Researcher: The target is a DUF6883 domain-containing protein from Sphingomonas, possibly just one domain of it: MARLSGGRLISEAKVTDYLLNPAHAVGRSKAAFFERFGFSVDRPVELLEALLAHPEANAVVDVAESAYGIKSVVQCRLDTPDGRNPCVRSVWFLETGSRLQRLVTAYPFQGG

The starting nanobody, numbered sequentially along its chain, is: EVQLVESGGGLVQAGGSLRLSCVASGISLGFSEPAWYRQPPGNERDWVATIFEDSIDYADSVKGRFTVSRDNAKNTLYLQMNSLEPEDTATYYCWDNLYDIWGQGTLVTVSS

Predicted complex (target, then binder):
């Protein structure tokens, strides 16, 4: 399987306000998952760095195209602070005309 | 330019039905995690429903009455609202997680 190509972009707000925000209605189940494996909103850089590295260690397992860009899904092992390294899917979007993959979301795969 | 535009709001009697639309441009709603929120008069914005890939989730207050769907060919998110109650009166907003963007909202008023 091919690796994700290009540079990667994750906004800090994606991590602090969504993926590690237990008050975010859409993201709170993801926040609960990441906190269970040792991530914390008090140390957001740990999740940011883990997600940036996820495509380097793992292959693209799904690709879809649209008029606005390309979605790529990367699976599996995410390095976690507690060392359990669960299977995670990270979803990336390459906007048409861009060279930067933007993180859409990340979530557990196989229920963990 | 990325934009979400809601439509379909209006005045409806209790027990009635209404379908809201959110048309996206600049992003593909099939590649992201869009959601419906609502803001009742004088209250904070509450999450209503979200759709991601094959998964759909609803707030408890709307389960069984509201259905979210997505038409990827039209790049449109829908909210079908049945068995409407006066407590459903709110401005309804479309939101998408890719760029953390909101539409301008569409007003739904449910009369008793």
């Amino acid at each position: 399987m091919a690796r994700l190509s290009g540079g990667r972009l994750i906004s800090e707000a994606k991590v602090t306000d969504y993926l590690l925000n237990p008050a975010h209605a859409v993201g709170r189940s993801k926040a609960a998952f990441f906190e269970r494996f040792g991530f914390s909103v008090d140390r957001p850089v740990e999740l940011l760095e883990a997600l940036l590295a996820h495509p380097e260690a793992n292959a693209v397992v799904d690709v879809a195209e649209s008029a606005y860009g390309i979605k790529s899904v990367v699976q599996c092992r995410l390095d976690t602070p507690d060392g359990r390294n669960p299977c995670v899917r990270s979803v990336w979007f390459l906007e048409t005309g861009s060279r930067l993959q933007r993180l859409v979301t990340a979530y557990p795969f196989q229920g963990g | 330019e990325v934009q979400l535009v809601e439509s379909g709001g209006g005045l409806v009697q209790a027990g009635g039905s209404l379908r809201l639309s959110c048309v996206a441009s600049g992003i593909s709603l099939g590649f992201s995690e869009p959601a419906w929120y609502r803001q009742p008069p004088g209250n904070e914005r509450d999450w209503v429903a979200t759709i991601f890939e094959d998964s759909i989730d609803y707030a408890d207050s709307v389960k069984g009455r509201f259905t979210v769907s997505r038409d990827n060919a039209k790049n449109t998110l829908y909210l079908q609202m049945n068995s409407l109650e006066p407590e459903d009166t709110a401005t309804y907003y479309c939101w998408d997680n890719l760029y953390d963007i909101w539409g301008q909202g569409t007003l739904v008023t449910v009369s008793s």

Modeller: Every structure here is predicted, and every verdict on binding is computed from those structures rather than measured.

Researcher: What does E33S do in the nanobody's CDR1?

Modeller: It is predicted to weaken binding greatly. Glu33 forms a salt bridge with the target's Lys30, hydrogen-bonds to its Tyr18 and rests against its Val26. Ser33 makes no lasting contact, probably because it lacks both the reach and the charge.

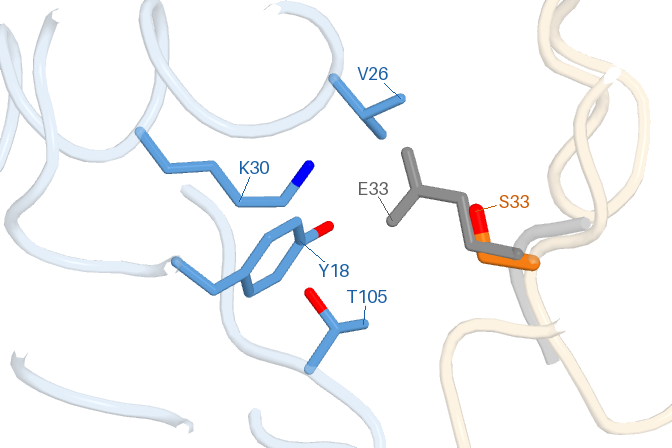
E33S beside target Tyr18, Val26, Lys30 and Thr105, with the old side chain gray, the new one orange and target residues blue. Dashes in these pictures mark polar contacts in a single prediction; only those that persist from model to model count as bonds in the text.

Researcher: And L98Y, in CDR3?

Modeller: Predicted binding is improved, and this mutant becomes the running best. Leu98 lies against the target's Phe93, Arg102 and Val104. Tyr98 keeps those contacts and adds hydrogen bonds to target Glu95 and, through its own backbone, Lys14. A ring tipped with a hydroxyl seems to suit this partly greasy, partly charged patch.

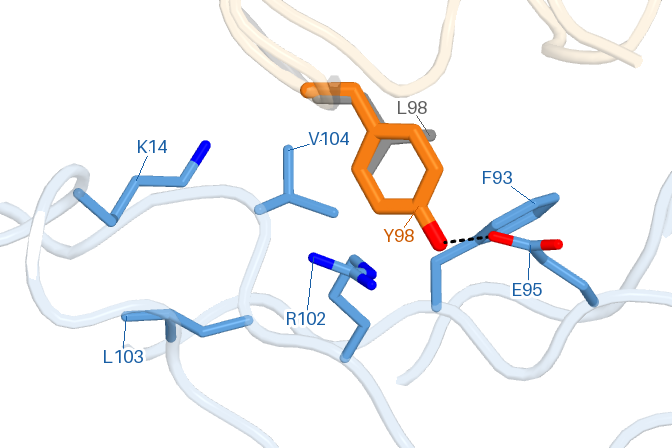
L98Y with target Lys14, Phe93, Glu95, Arg102 and Val104.

Researcher: With Tyr98 in place, how does F52T in CDR2 fare?

Modeller: The calculation favors it, so Thr52 joins the running best. Phe52 sits against the target's Thr105 and Tyr107, whereas threonine only grazes its Val26 and Lys30. The binder's neighboring Glu53 now lies against target Val91 and Tyr107, giving up its hydrogen bond to the latter, and pairs with Lys71. Removing the ring may let the loop settle better.

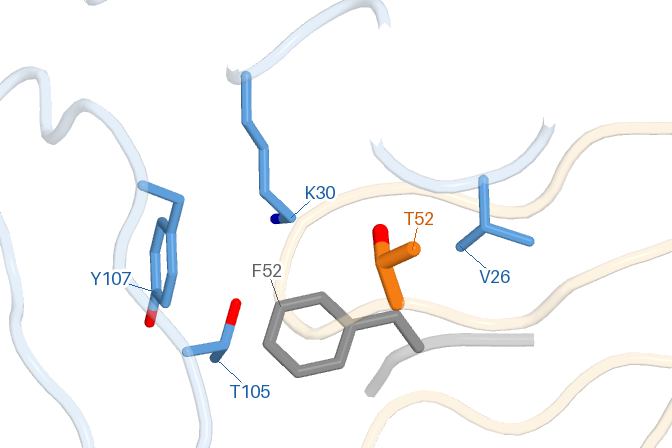
F52T with target Val26, Lys30, Thr105 and Tyr107.

Researcher: What about T50R, also in CDR2?

Modeller: Predicted affinity is about the same, and Thr50 stays. Both side chains touch the target's Val26. Arginine adds hydrogen bonds to the backbone of target Ala25 and Val26, but brings its positive charge near target Arg28, so the effects may cancel.

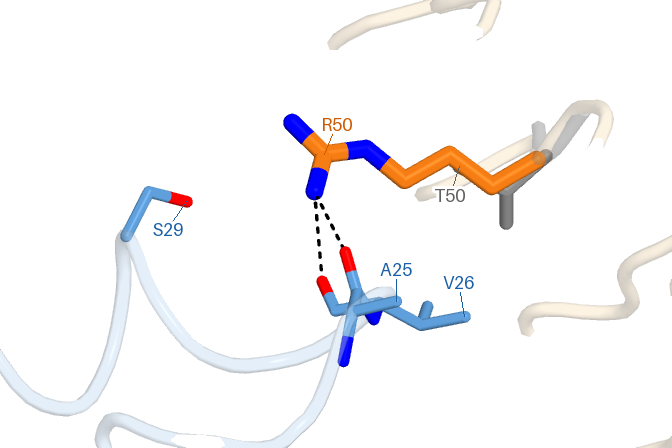
T50R with target Ala25, Val26 and Ser29.

Researcher: What happens with F31L in CDR1?

Modeller: This mutant is expected to be a much weaker binder. Phe31 spreads across the target's Ala64, Glu65, Ser66, Lys71 and Phe93, while leucine reaches only Lys71 and Phe93. Some CDR3 contacts also disappear. Being hydrophobic is apparently not enough to replace the broad ring.

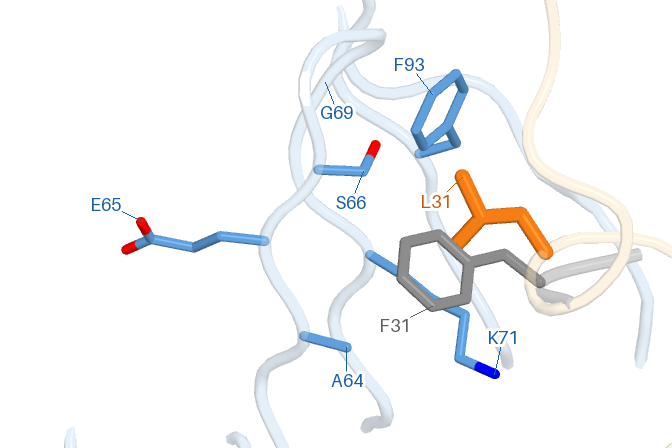
F31L with target Ala64, Glu65, Ser66, Lys71 and Phe93.

Researcher: How does E53V in CDR2 compare with the running best?

Modeller: Predicted binding is essentially unchanged, so the swap is not kept. Valine still touches the target's Tyr107, but loses the glutamate's contact with Val91 and its salt bridge to Lys71. That suggests the salt bridge contributes little overall.

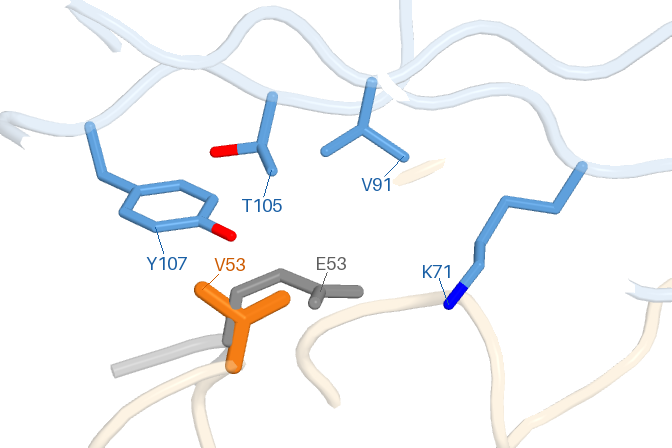
E53V with target Lys71, Val91, Thr105 and Tyr107.

Researcher: And Y99W, in CDR3?

Modeller: Predicted affinity is lower. Either ring rests against the target's Arg102, but only Tyr99 hydrogen-bonds to its Glu95. The tyrosine hydroxyl probably matters more than extra aromatic surface.

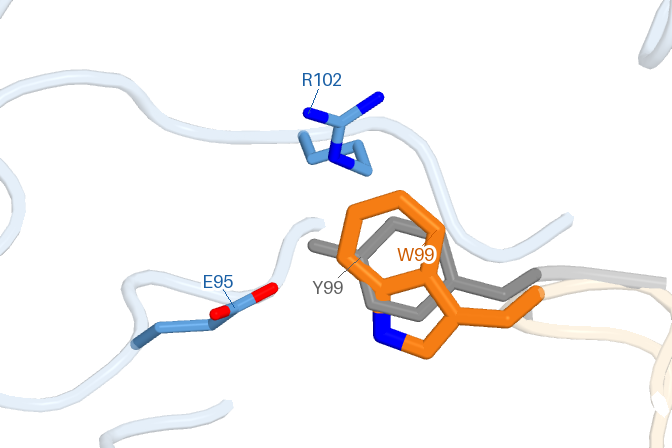
Y99W with target Glu95 and Arg102.

Researcher: Back in CDR1, what does E33L do?

Modeller: The calculation strongly disfavors it. In the running best, Glu33 hydrogen-bonds to the target's Tyr18 and Thr105 and pairs with its Lys30. The leucine mutant has no reliable predicted placement, so its contacts cannot be described. With both serine and leucine faring badly, this polar site appears to need the carboxylate.

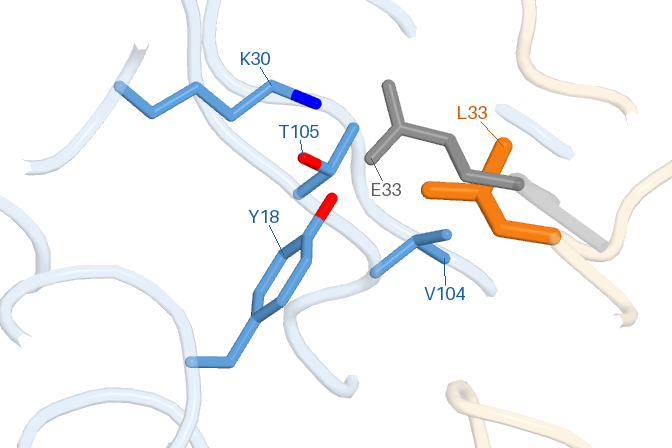
E33L with target Tyr18, Lys30, Val104 and Thr105.

Researcher: What about its neighbor, with S32I?

Modeller: Predicted binding is sharply reduced. Serine and isoleucine both merely brush the target's Val104, so direct contact does not explain it. The losses are in CDR3: Asn97 no longer bonds to the backbone of target Val104, and Tyr98 and Tyr99 lose packing against target Glu95 and Arg102, respectively. Ser32 may help position the loops.

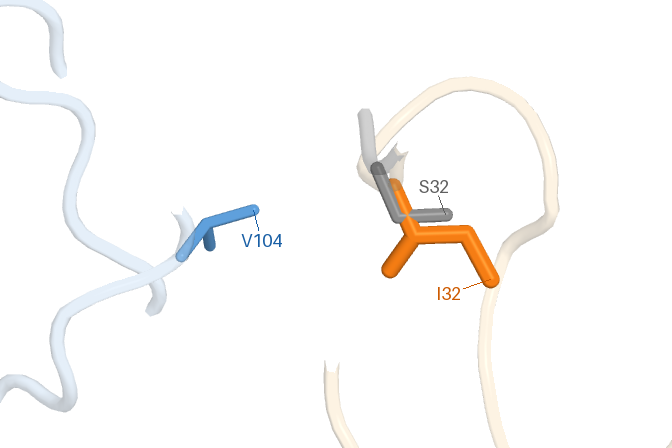
S32I with target Val104.

Researcher: How does E53R fare in CDR2?

Modeller: Predicted affinity is far lower. Glu53's contacts with the target's Lys71, Val91 and Tyr107 give way to a complex too uncertain to interpret. Since neutral valine is tolerated, the likely trouble is a long, positive side chain beside that lysine, more than the missing salt bridge.

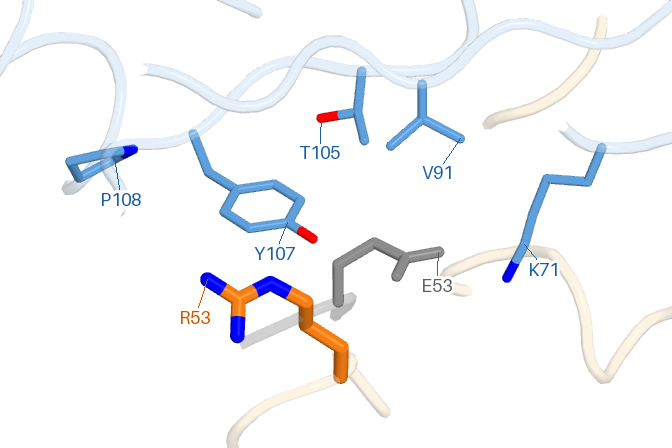
E53R with target Lys71, Val91, Thr105 and Tyr107.

Researcher: And G30F, in CDR1?

Modeller: It is predicted to weaken binding substantially. Gly30 has no steady contact with the target, and phenylalanine only skims target Lys71, while the same CDR3 contacts vanish as with S32I. The loop may need glycine's flexibility or small size.

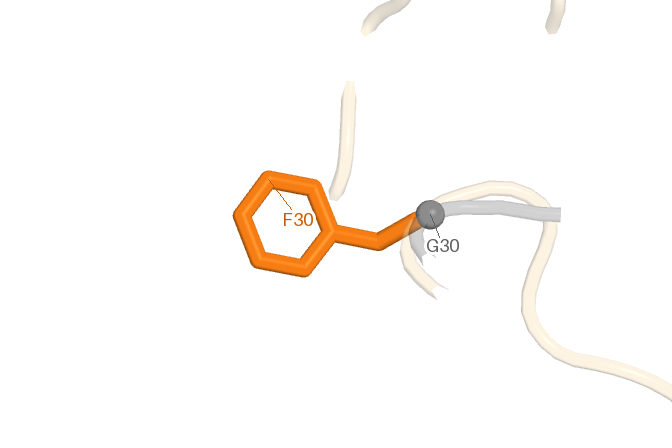
G30F, with no target residue close enough to be drawn.

Researcher: What does G26V do, earlier in that loop?

Modeller: The calculation shows no real preference, and the binder keeps Gly26. Either residue only just reaches the target's Tyr68. The binder's Ser28 and Asn75 pick up contacts with target Phe93 and Tyr68, respectively, without evident benefit.

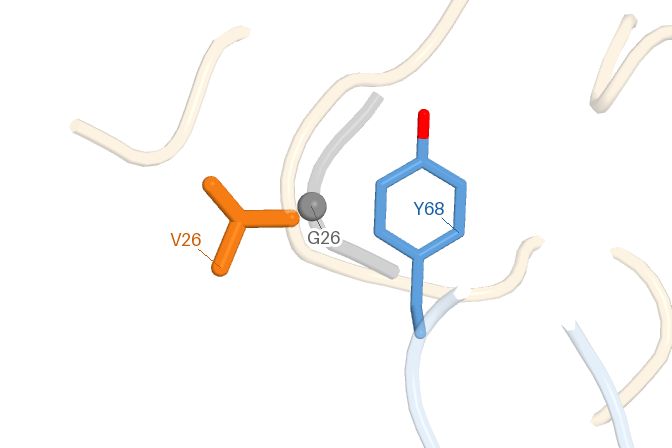
G26V with target Tyr68.

Researcher: What happens with N97F in CDR3?

Modeller: A much weaker binder is expected. Asn97 lies against the target's Tyr18, bonds to the backbone of its Val104 and uses its own backbone to bond to Lys14. The mutant cannot be placed on the target with confidence. A phenyl ring offers no hydrogen bonds and may be too bulky here.

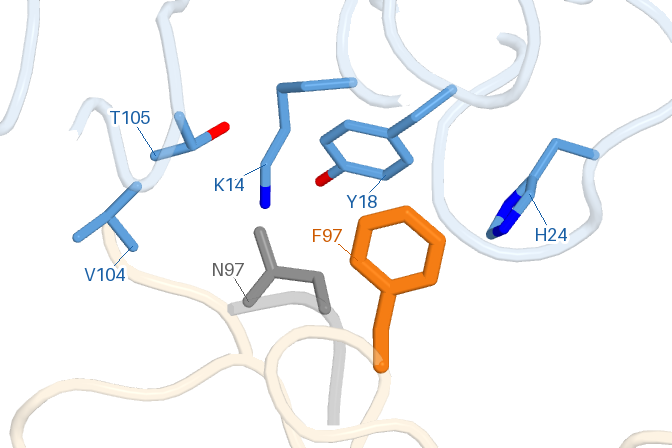
N97F with target Lys14, Tyr18, His24, Val104 and Thr105.

Researcher: How about F31Q in CDR1?

Modeller: Predicted binding is reduced, though less than with leucine. Glutamine keeps contact with the target's Lys71 and Phe93, and hydrogen-bonds to its Ser66 and the backbone of Ala64. Those bonds may partly make up for the ring's lost coverage, but Phe31 stays.

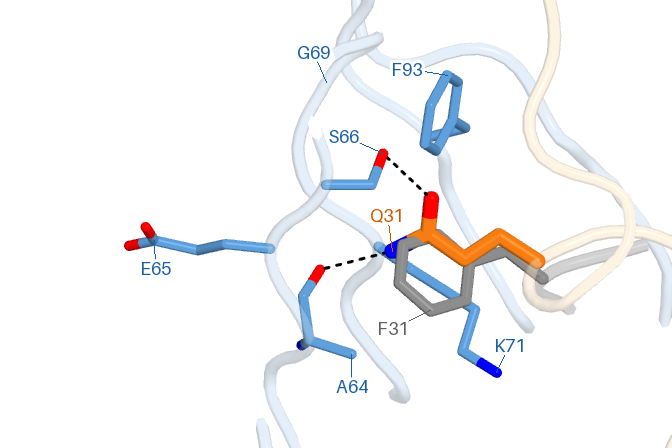
F31Q with target Ala64, Glu65, Ser66, Lys71 and Phe93.

Researcher: And S28A, in the same loop?

Modeller: Predicted affinity hardly moves, so Ser28 remains. Both residues make only glancing contact with the target's Ser66 and Tyr68, and the hydroxyl seems dispensable in this running best.

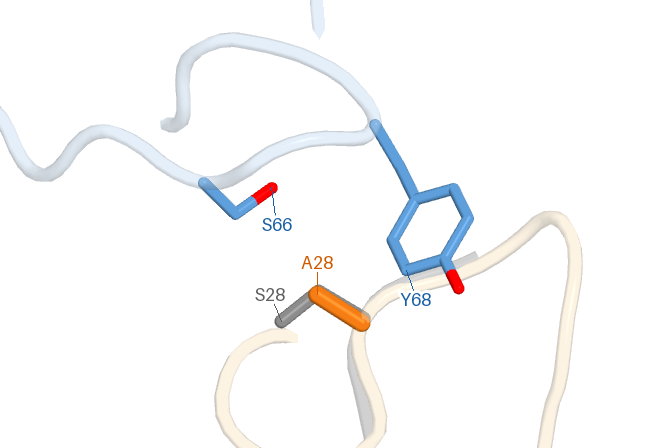
S28A with target Ser66 and Tyr68.

Researcher: What does S32A do?

Modeller: It is heavily disfavored by the calculation. Alanine brushes the target's Val104 just as serine does, while the binder's Tyr99 loses its packing against target Arg102. Smaller and larger replacements both fare badly, which points to the serine hydroxyl, perhaps as a support for the loop. The target contacts do not settle this.

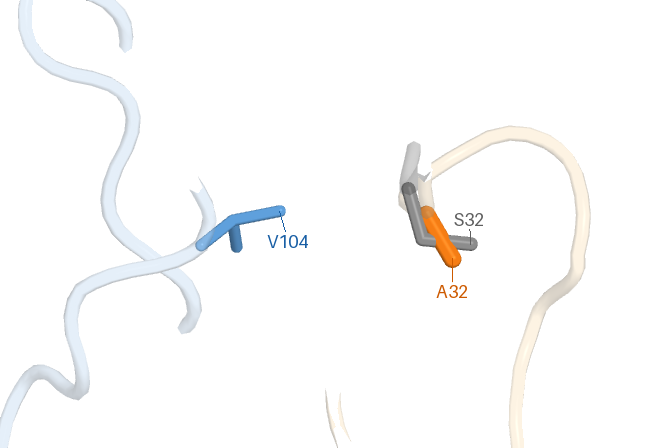
S32A with target Val104.

Researcher: How does E53Y in CDR2 turn out?

Modeller: It is predicted to strengthen binding and becomes the running best. Tyrosine gives up the salt bridge but lies against the target's Lys71, Val91, Thr105 and Tyr107, and the binder's Ser28 gains a hydrogen bond to target Ser66. A broad, uncharged ring probably covers this surface better than glutamate or valine, without arginine's repulsion.

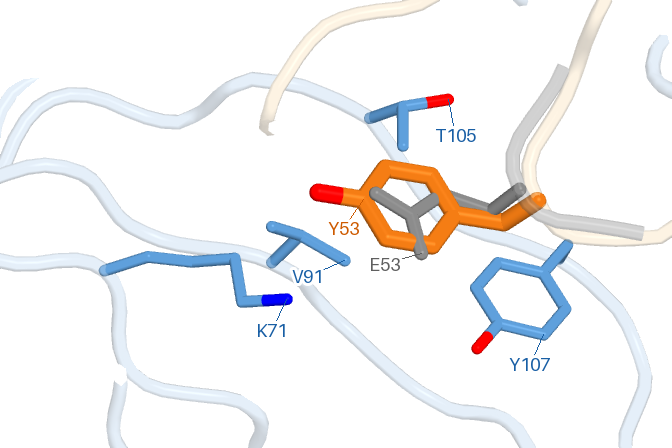
E53Y with target Lys71, Val91, Thr105 and Tyr107.

Researcher: Which design is best overall?

Modeller: The one carrying L98Y, F52T and E53Y. It has a confidently modelled interface and is expected to bind far more strongly than the starting nanobody: EVQLVESGGGLVQAGGSLRLSCVASGISLGFSEPAWYRQPPGNERDWVATITYDSIDYADSVKGRFTVSRDNAKNTLYLQMNSLEPEDTATYYCWDNYYDIWGQGTLVTVSS

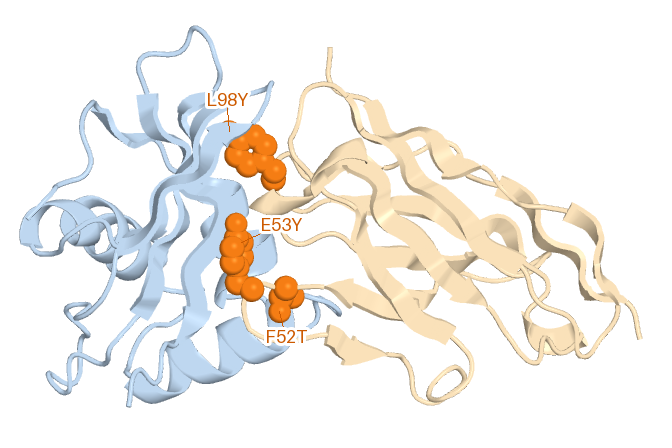
The whole final complex, with the target pale blue, the binder pale orange and side chains that differ from the start as orange spheres.

Researcher: So what does this target want from a binder?

Modeller: The predictions favor aromatic rings along its strands: Phe31 across the target's Ala64 to Ser66, Lys71 and Phe93, and Tyr53 over its Val91, Thr105 and Tyr107, with a small threonine next door at binder position 52. Tyr98 and Tyr99 combine packing against target Arg102 with hydrogen bonds to target Glu95.

They also favor well-placed polar groups: Glu33 for the target's Lys30, Tyr18 and Thr105, and Asn97 for the backbone of its Val104. The binder's Trp47 and Trp95 lie against the target's His24 to Val26 loop, and its Asp54 pairs with Lys30, though no swap tests these.

The calculation disfavors arginine at binder position 53, hydrophobic replacements for Glu33 or Asn97, and losing the ring at 31 or the tyrosine at 99. Binder positions 26, 28 and 50 tolerate the swaps tried, but Gly30 and Ser32 appear best left alone despite hardly meeting the target.